The surface this nanobody covers on its target, an aldo/keto reductase from Pseudomonadota, centres on a helix rich in aromatic side chains, bordered by loops and several acidic residues.

Target sequence: SNHTPSQLAMLHRRLPLVTNQIELSPLQMGALGDGTLDQCTDLGLRPMIWSPLGGGRLFTSDDEQARRVREVLQALATQHGVSVATVAYAWILRHPSRPLPIAGSSRVEAMREAVAALDLRLAAEDWYRVWQASMGHEVA

Starting nanobody: QVQLQESGGGLVQPGGSLRLSCAASGSVSGIKAIGWYRQPPGKQREWVATIFKGGWKLYADSVKGRFAISRDNAKNTVYLQMNDLKPEDTAVYYCNAPYPGSESWGQGTQVTVSS

A model of the two together, with the target as the first chain:
């Protein structure tokens, strides 16, 4: 073979993603920009979203990103009469790739929150507010 | 550092069209999205549309169906095609992107829709 180690690595990295399990949350948004959600759409797969609540960071973390995002999510939760978790799930569901968040498996309340999100369609402006808070981008 | 420069504004009659340009220069590889915003007279700046690095586009409800955002990667330029313009679209338009140091806004480009 005349392939170098980097050529072999590049060839292997060109293999299409065969899994539809993708990390996405208001605190971990890499999937929005790395093409994996678009690839799921192109392959006719719905993304299955793990850690939709940031592994609990959404509620417990004191870092600046988490606090900004929680503040916006709480405002929307209050506006719609739902929990913060429900808003986070609705935020994921808003994406055009039709992602399906995997709720925490052992808590009945987690499943109820995820089901409630099916009835909540965030306005584009509200989805964007969550995204801006996560990125740290202020408009005015 | 990244620099973004708006251009393409002007005076147009209702129903008319304009295309705005947002030229990016500097360290552009870290930009994850570029958004258009506008500040109507006497009002706060509001979001209009954003194009994400992966090509996904999102529009404010007030402009959906009339405005189209697009990107020319070879020129590092994002465009906002504005069709069926209305007097309420009158504003200074800005482009901006989230990155370290993006708290400052440029002078923008004035769009005036008037008979």
């Amino acid at each position: 073979s005349n392939h170098t180690p980097s050529q072999l690595a590049m060839l292997h990295r060109r293999l299409p993603l065969v899994t539809n399990q993708i990390e996405l949350s208001p605190l971990q948004m890499g999937a929005l920009g790395d093409g994996t959600l678009d690839q799921c759409t192109d392959l006719g797969l719905r993304p299955m979203i793990w850690s939709p609540l940031g592994g609990g960071r959404l509620f417990t973390s004191d870092d600046e990103q988490a606090r900004r995002v929680r503040e916006v999510l709480q405002a929307l939760a209050t506006q719609h009469g739902v929990s913060v978790a429900t808003v986070a799930y609705a935020w994921i569901l808003r994406h055009p790739s039709r992602p399906l968040p995997i709720a925490g498996s052992s808590r009945v309340e987690a499943m109820r929150e995820a089901v409630a999100a099916l009835d909540l369609r965030l306005a584009a402006e509200d989805w964007y507010r969550v995204w801006q808070a996560s990125m740290g981008h202020e408009v005015a | 550092q990244v620099q973004l420069q708006e251009s393409g504004g002007g005076l147009v009659q209702p129903g008319g069209s304009l295309r705005l340009s947002c030229a990016a220069s500097g360290s552009v590889s870290g930009i994850k999205a570029i958004g258009w915003y506008r500040q109507p007279p006497g009002k706060q700046r509001e979001w209009v549309a954003t194009i994400f690095k992966g090509g996904w586009k999102l529009y404010a409800d007030s402009v959906k169906g009339r405005f189209a955002i697009s990107r020319d990667n070879a020129k590092n330029t994002v465009y906002l095609q504005m069709n069926d313009l209305k007097p309420e679209d009158t504003a200074v338009y800005y482009c901006n992107a989230p990155y370290p140091g993006s708290e400052s806004w440029g002078q923008g480009t004035q769009v005036t829709v008037s008979s």

Residues are numbered sequentially along each chain, not by an antibody scheme. Every structure and binding outcome here is computed rather than measured.

The starting nanobody is the first running best. What does T50H do, when the binder's T50, in CDR2, rests against the target's Y128 and hydrogen-bonds to it? Predicted binding is sharply reduced, and the model cannot place the binder reliably. A histidine ring is probably too large for a spot where threonine supplies a hydroxyl in little space.

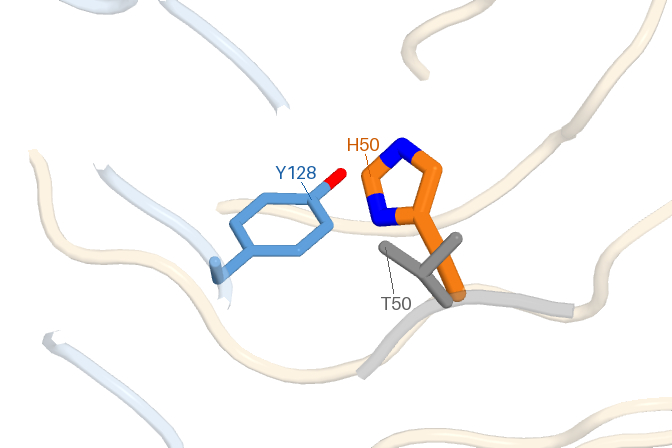
T50H beside target Y128, overlaid on the starting pose, with the old side chain gray, the new one orange and the target blue. These views use one predicted model apiece and draw its polar contacts as dashes; some don't hold up in repeat predictions, and the text doesn't count them.

Nearby, the binder's F52 lies against the target's W127 and W131, so how does F52D fare? This design is far less likely to bind, by the model. No dependable pose emerges, plausibly because aspartate puts a charge between nonpolar rings while covering much less of them.

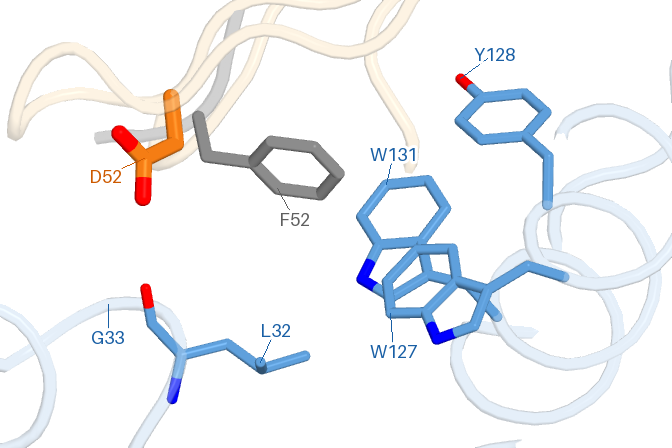
F52D overlaid on the starting pose, with target L32, G33, W127, Y128 and W131.

What about F52I/W56N, which changes that phenylalanine along with the CDR2 tryptophan touching the target's H95, P96 and W127? The modelled interaction gets much weaker, and the binder's placement becomes uncertain. Losing two broad rings probably strips away close packing, though the blame cannot be divided between the mutations.

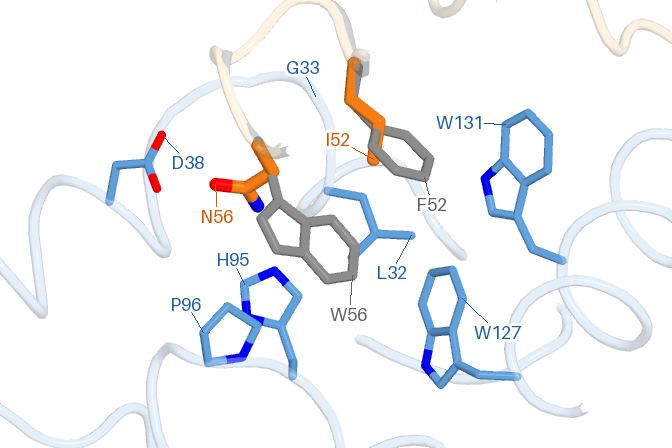
F52I/W56N overlaid on the starting pose, with target residues including H95, P96, W127 and W131.

What follows from G54Y/S102T, where G54 in CDR2 grazes the target's G33 and D38, and S102 in CDR3 has no consistent partner? The pair is predicted to weaken binding. Y54 reaches the target's G33, D34 and G35, while T102 remains free. Added contact need not help: tyrosine may be too bulky here, although its effect is not isolated.

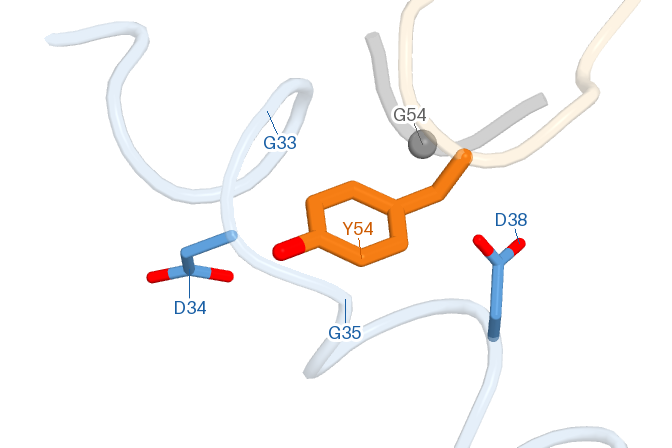
G54Y with target G33, D34, G35 and D38.

And G54L/L58V, which alters the same glycine and a CDR2 leucine seated against the target's A124 and W127? Predicted binding falls steeply, leaving no trustworthy pose. Leucine may crowd position 54, the shorter valine may fall short of the helix, or both.

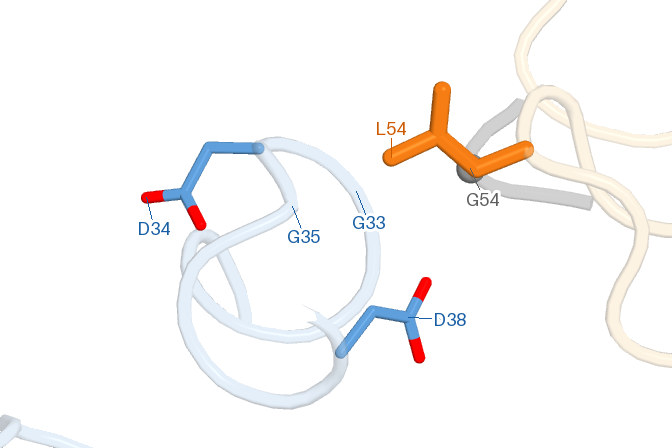
G54L with target G33, D34, G35 and D38.

The binder's Y59 only skims the target's A124, so what happens when it changes along with the unengaged S102 in Y59H/S102R? The modelled interaction gets weaker. H59 still skims A124, and R102 brushes the target's H137. CDR3 gains contacts with the target's M135 and H137, while the binder's Y37 leaves H137 and V139 and hydrogen-bonds to Q132. These mixed changes offer no clear explanation.

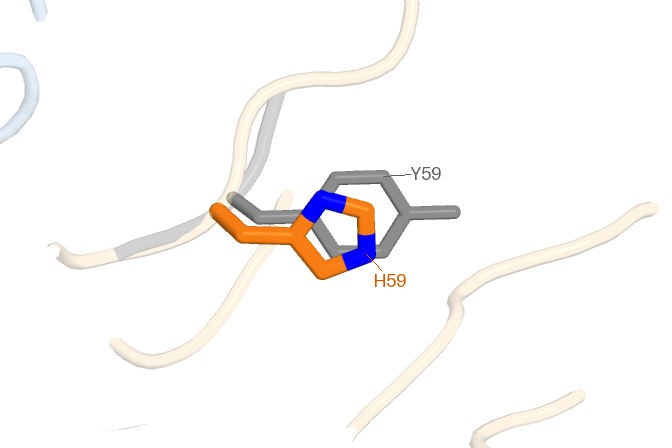
Y59H, with no target residue near enough to draw.

How does V28I/P98G do, given that V28 in CDR1 has no lasting contact and P98 in CDR3 sits against the target's W131, M135 and H137? By the model, it is much less likely to bind, and its pose is unresolved. Replacing rigid proline with glycine may loosen CDR3 in this particular sequence, but the two mutations are not separated. The starting nanobody remains the running best.

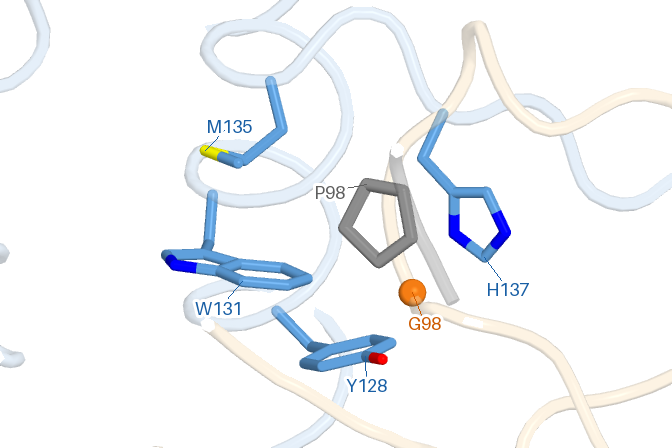
P98G overlaid on the starting pose, with target Y128, W131, M135 and H137.

What of K32F, at a CDR1 lysine that only brushes the target's M135? Predicted binding is improved, and this design becomes the running best. F32 settles against the target's G33, although a few contacts with M135, H137 and V139 disappear elsewhere. The gain could come from the new contact or simply from removing a long, charged side chain.

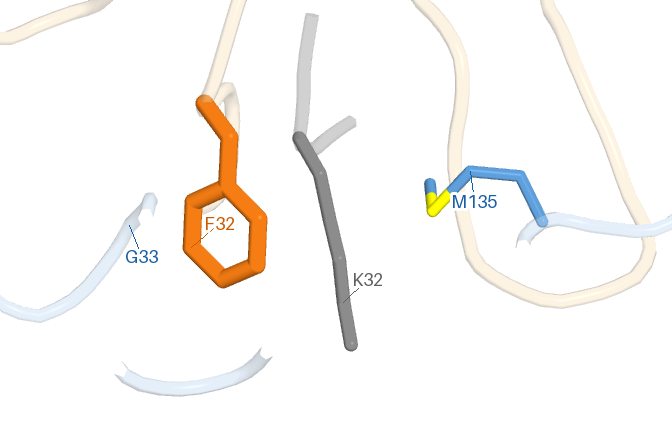
K32F with target G33 and M135.

With F32 carried forward, the binder's P98 touches the target's W131 and H137; what does P98V bring? It is predicted to weaken binding greatly. Valine keeps the contact with W131 but loses H137, and its branched shape may suit this stretch of backbone poorly.

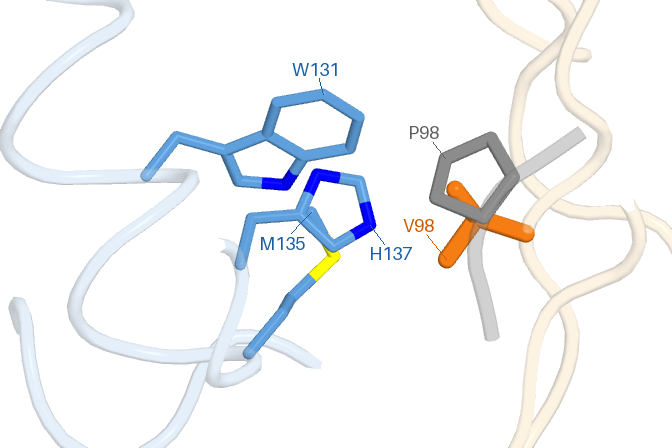
P98V with target W131, M135 and H137.

What if that same proline becomes glycine, with P98G alone? Predicted binding is essentially unchanged, so the running best stays. G98 hardly reaches the target's H137, but the binder's L58 now meets Y128, and its E103 hydrogen-bonds to the backbone of the target's E138. These gains may offset the lost proline contacts.

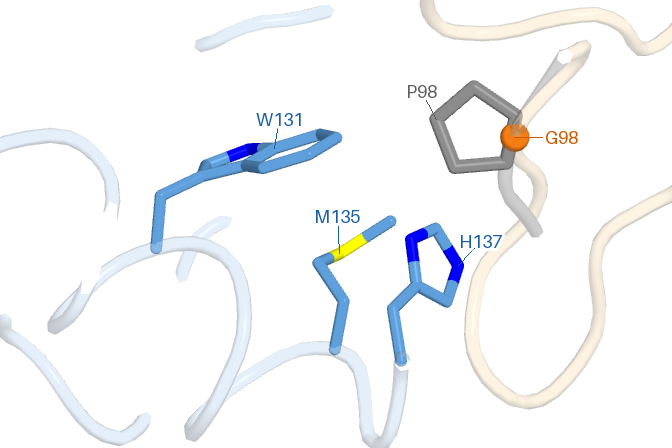
P98G with target W131, M135 and H137.

The binder's G54 now makes only glancing contact with the target's acidic D38, so how does G54K turn out? This design is less likely to bind, by the model. Lysine lies against D38 without forming a salt bridge. Confining such a long, flexible side chain may cost more than the nearby opposite charge repays.

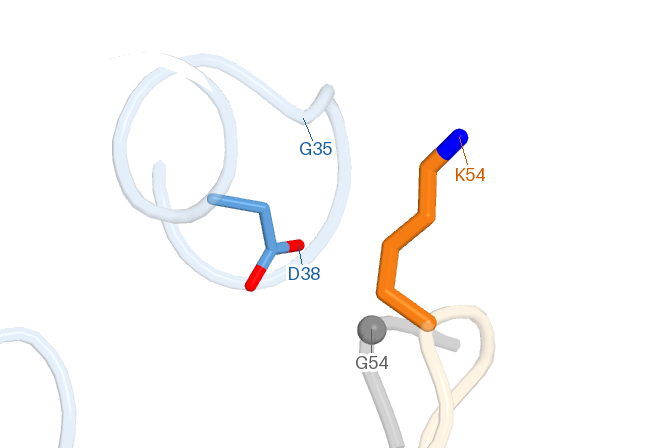
G54K with target G35 and D38.

What does Y59F do by removing the hydroxyl from the binder tyrosine that skims the target's A124? The modelled interaction stays about the same, and the mutation is not kept. F59 touches A124 just as lightly, suggesting that the hydroxyl contributes little.

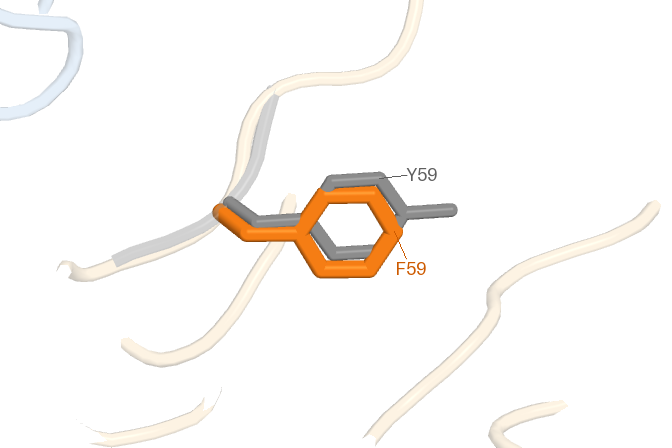
Y59F, with no target residue close enough to show.

How about F32A/P98G, which removes both the ring resting on the target's G33 and the proline touching W131 and H137? The pair is predicted to strengthen binding and becomes the running best. A32 grazes the target's M135, and G98 its H137. The binder's F52 and L58 both gain contact with Y128, and E103 bonds to the backbone of the target's E138. Since P98G alone makes little difference, alanine appears to tip the balance in its company, perhaps by letting the binder seat more closely. The earlier gain at position 32 may therefore owe more to losing lysine than to adding a ring.

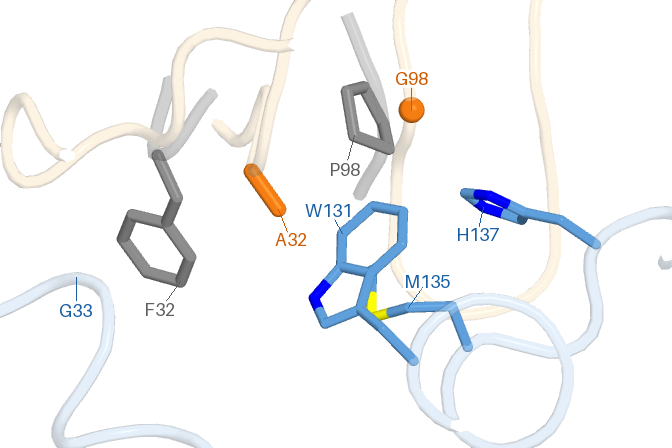
F32A/P98G with target G33, W131, M135 and H137.

From here, what comes of W56H/Y99T, when the binder's W56 covers the target's H95, P96 and W127, and its Y99 makes a backbone hydrogen bond to H137? Predicted binding is greatly reduced. H56 retains P96 and W127 but loses H95, the pose shifts, and the binder's D61 no longer rests against the target's E125. T99 preserves the backbone bond, so the smaller ring at 56 is the likelier cause, though neither mutation is tested alone.

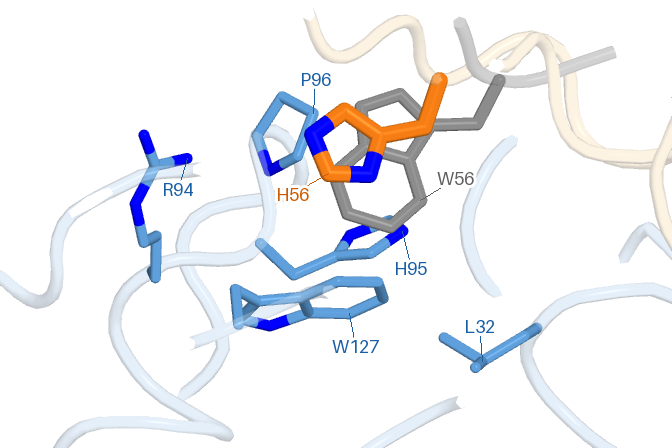
W56H with target L32, R94, H95, P96 and W127.

What does V28I/G54T do, changing the binder's uninvolved V28 and the glycine that lightly touches the target's L32, G33 and D38? The modelled interaction gets stronger, and both mutations are kept. T54 nestles against G33 and D38, while I28 still has no regular partner. Compact threonine may fit an edge that longer side chains crowd, but an indirect contribution from I28 cannot be excluded.

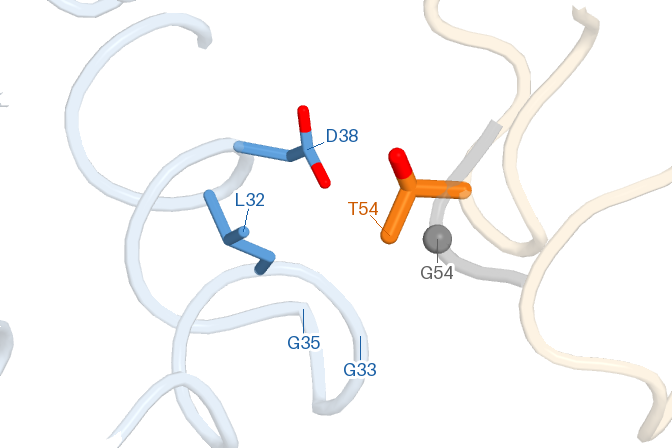
G54T with target L32, G33, G35 and D38.

The best design overall carries V28I/K32A/G54T/P98G. It has a confidently predicted interface and is, by the model, far more likely to bind than the starting nanobody.

Final sequence: QVQLQESGGGLVQPGGSLRLSCAASGSISGIAAIGWYRQPPGKQREWVATIFKTGWKLYADSVKGRFAISRDNAKNTVYLQMNDLKPEDTAVYYCNAGYPGSESWGQGTQVTVSS

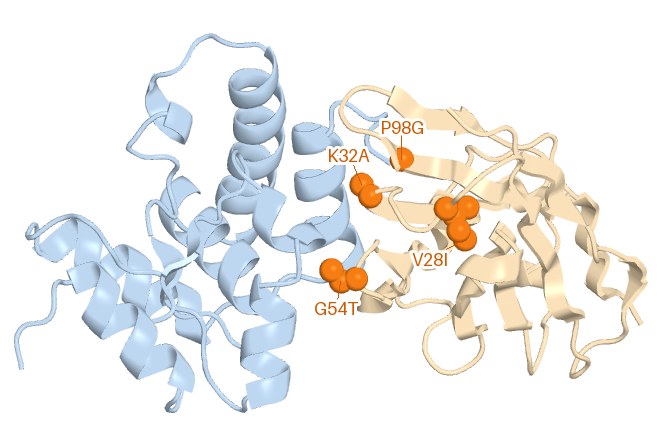
The final complex, with the target pale blue, the binder pale orange and the side chains that differ from the start as orange spheres.

The predictions favor a binder that covers the target's W127, Y128 and W131 with a closely fitted CDR2: a small hydroxyl-bearing threonine at 50, an aromatic ring at 52 and, judging from paired mutations, tryptophan at 56 and leucine at 58. In the framework, Y37 hydrogen-bonds to the target's Y128 and Q132, W47 lies along the helix, and R45 forms a salt bridge with E138. CDR3 holds the target's M135, H137 and E138 largely through hydrogen bonds involving backbone atoms.

Around that core, the model prefers small binder residues: alanine at 32 together with glycine at 98, and threonine at 54 in the company of I28. It disfavors a bulky ring at 50, a negative charge at 52, valine at 98, and designs with smaller side chains at 56 or long or bulky ones at 54. Glycine at 98 appears in designs predicted to be weaker, unchanged and stronger, so it is best judged together with the rest of the sequence.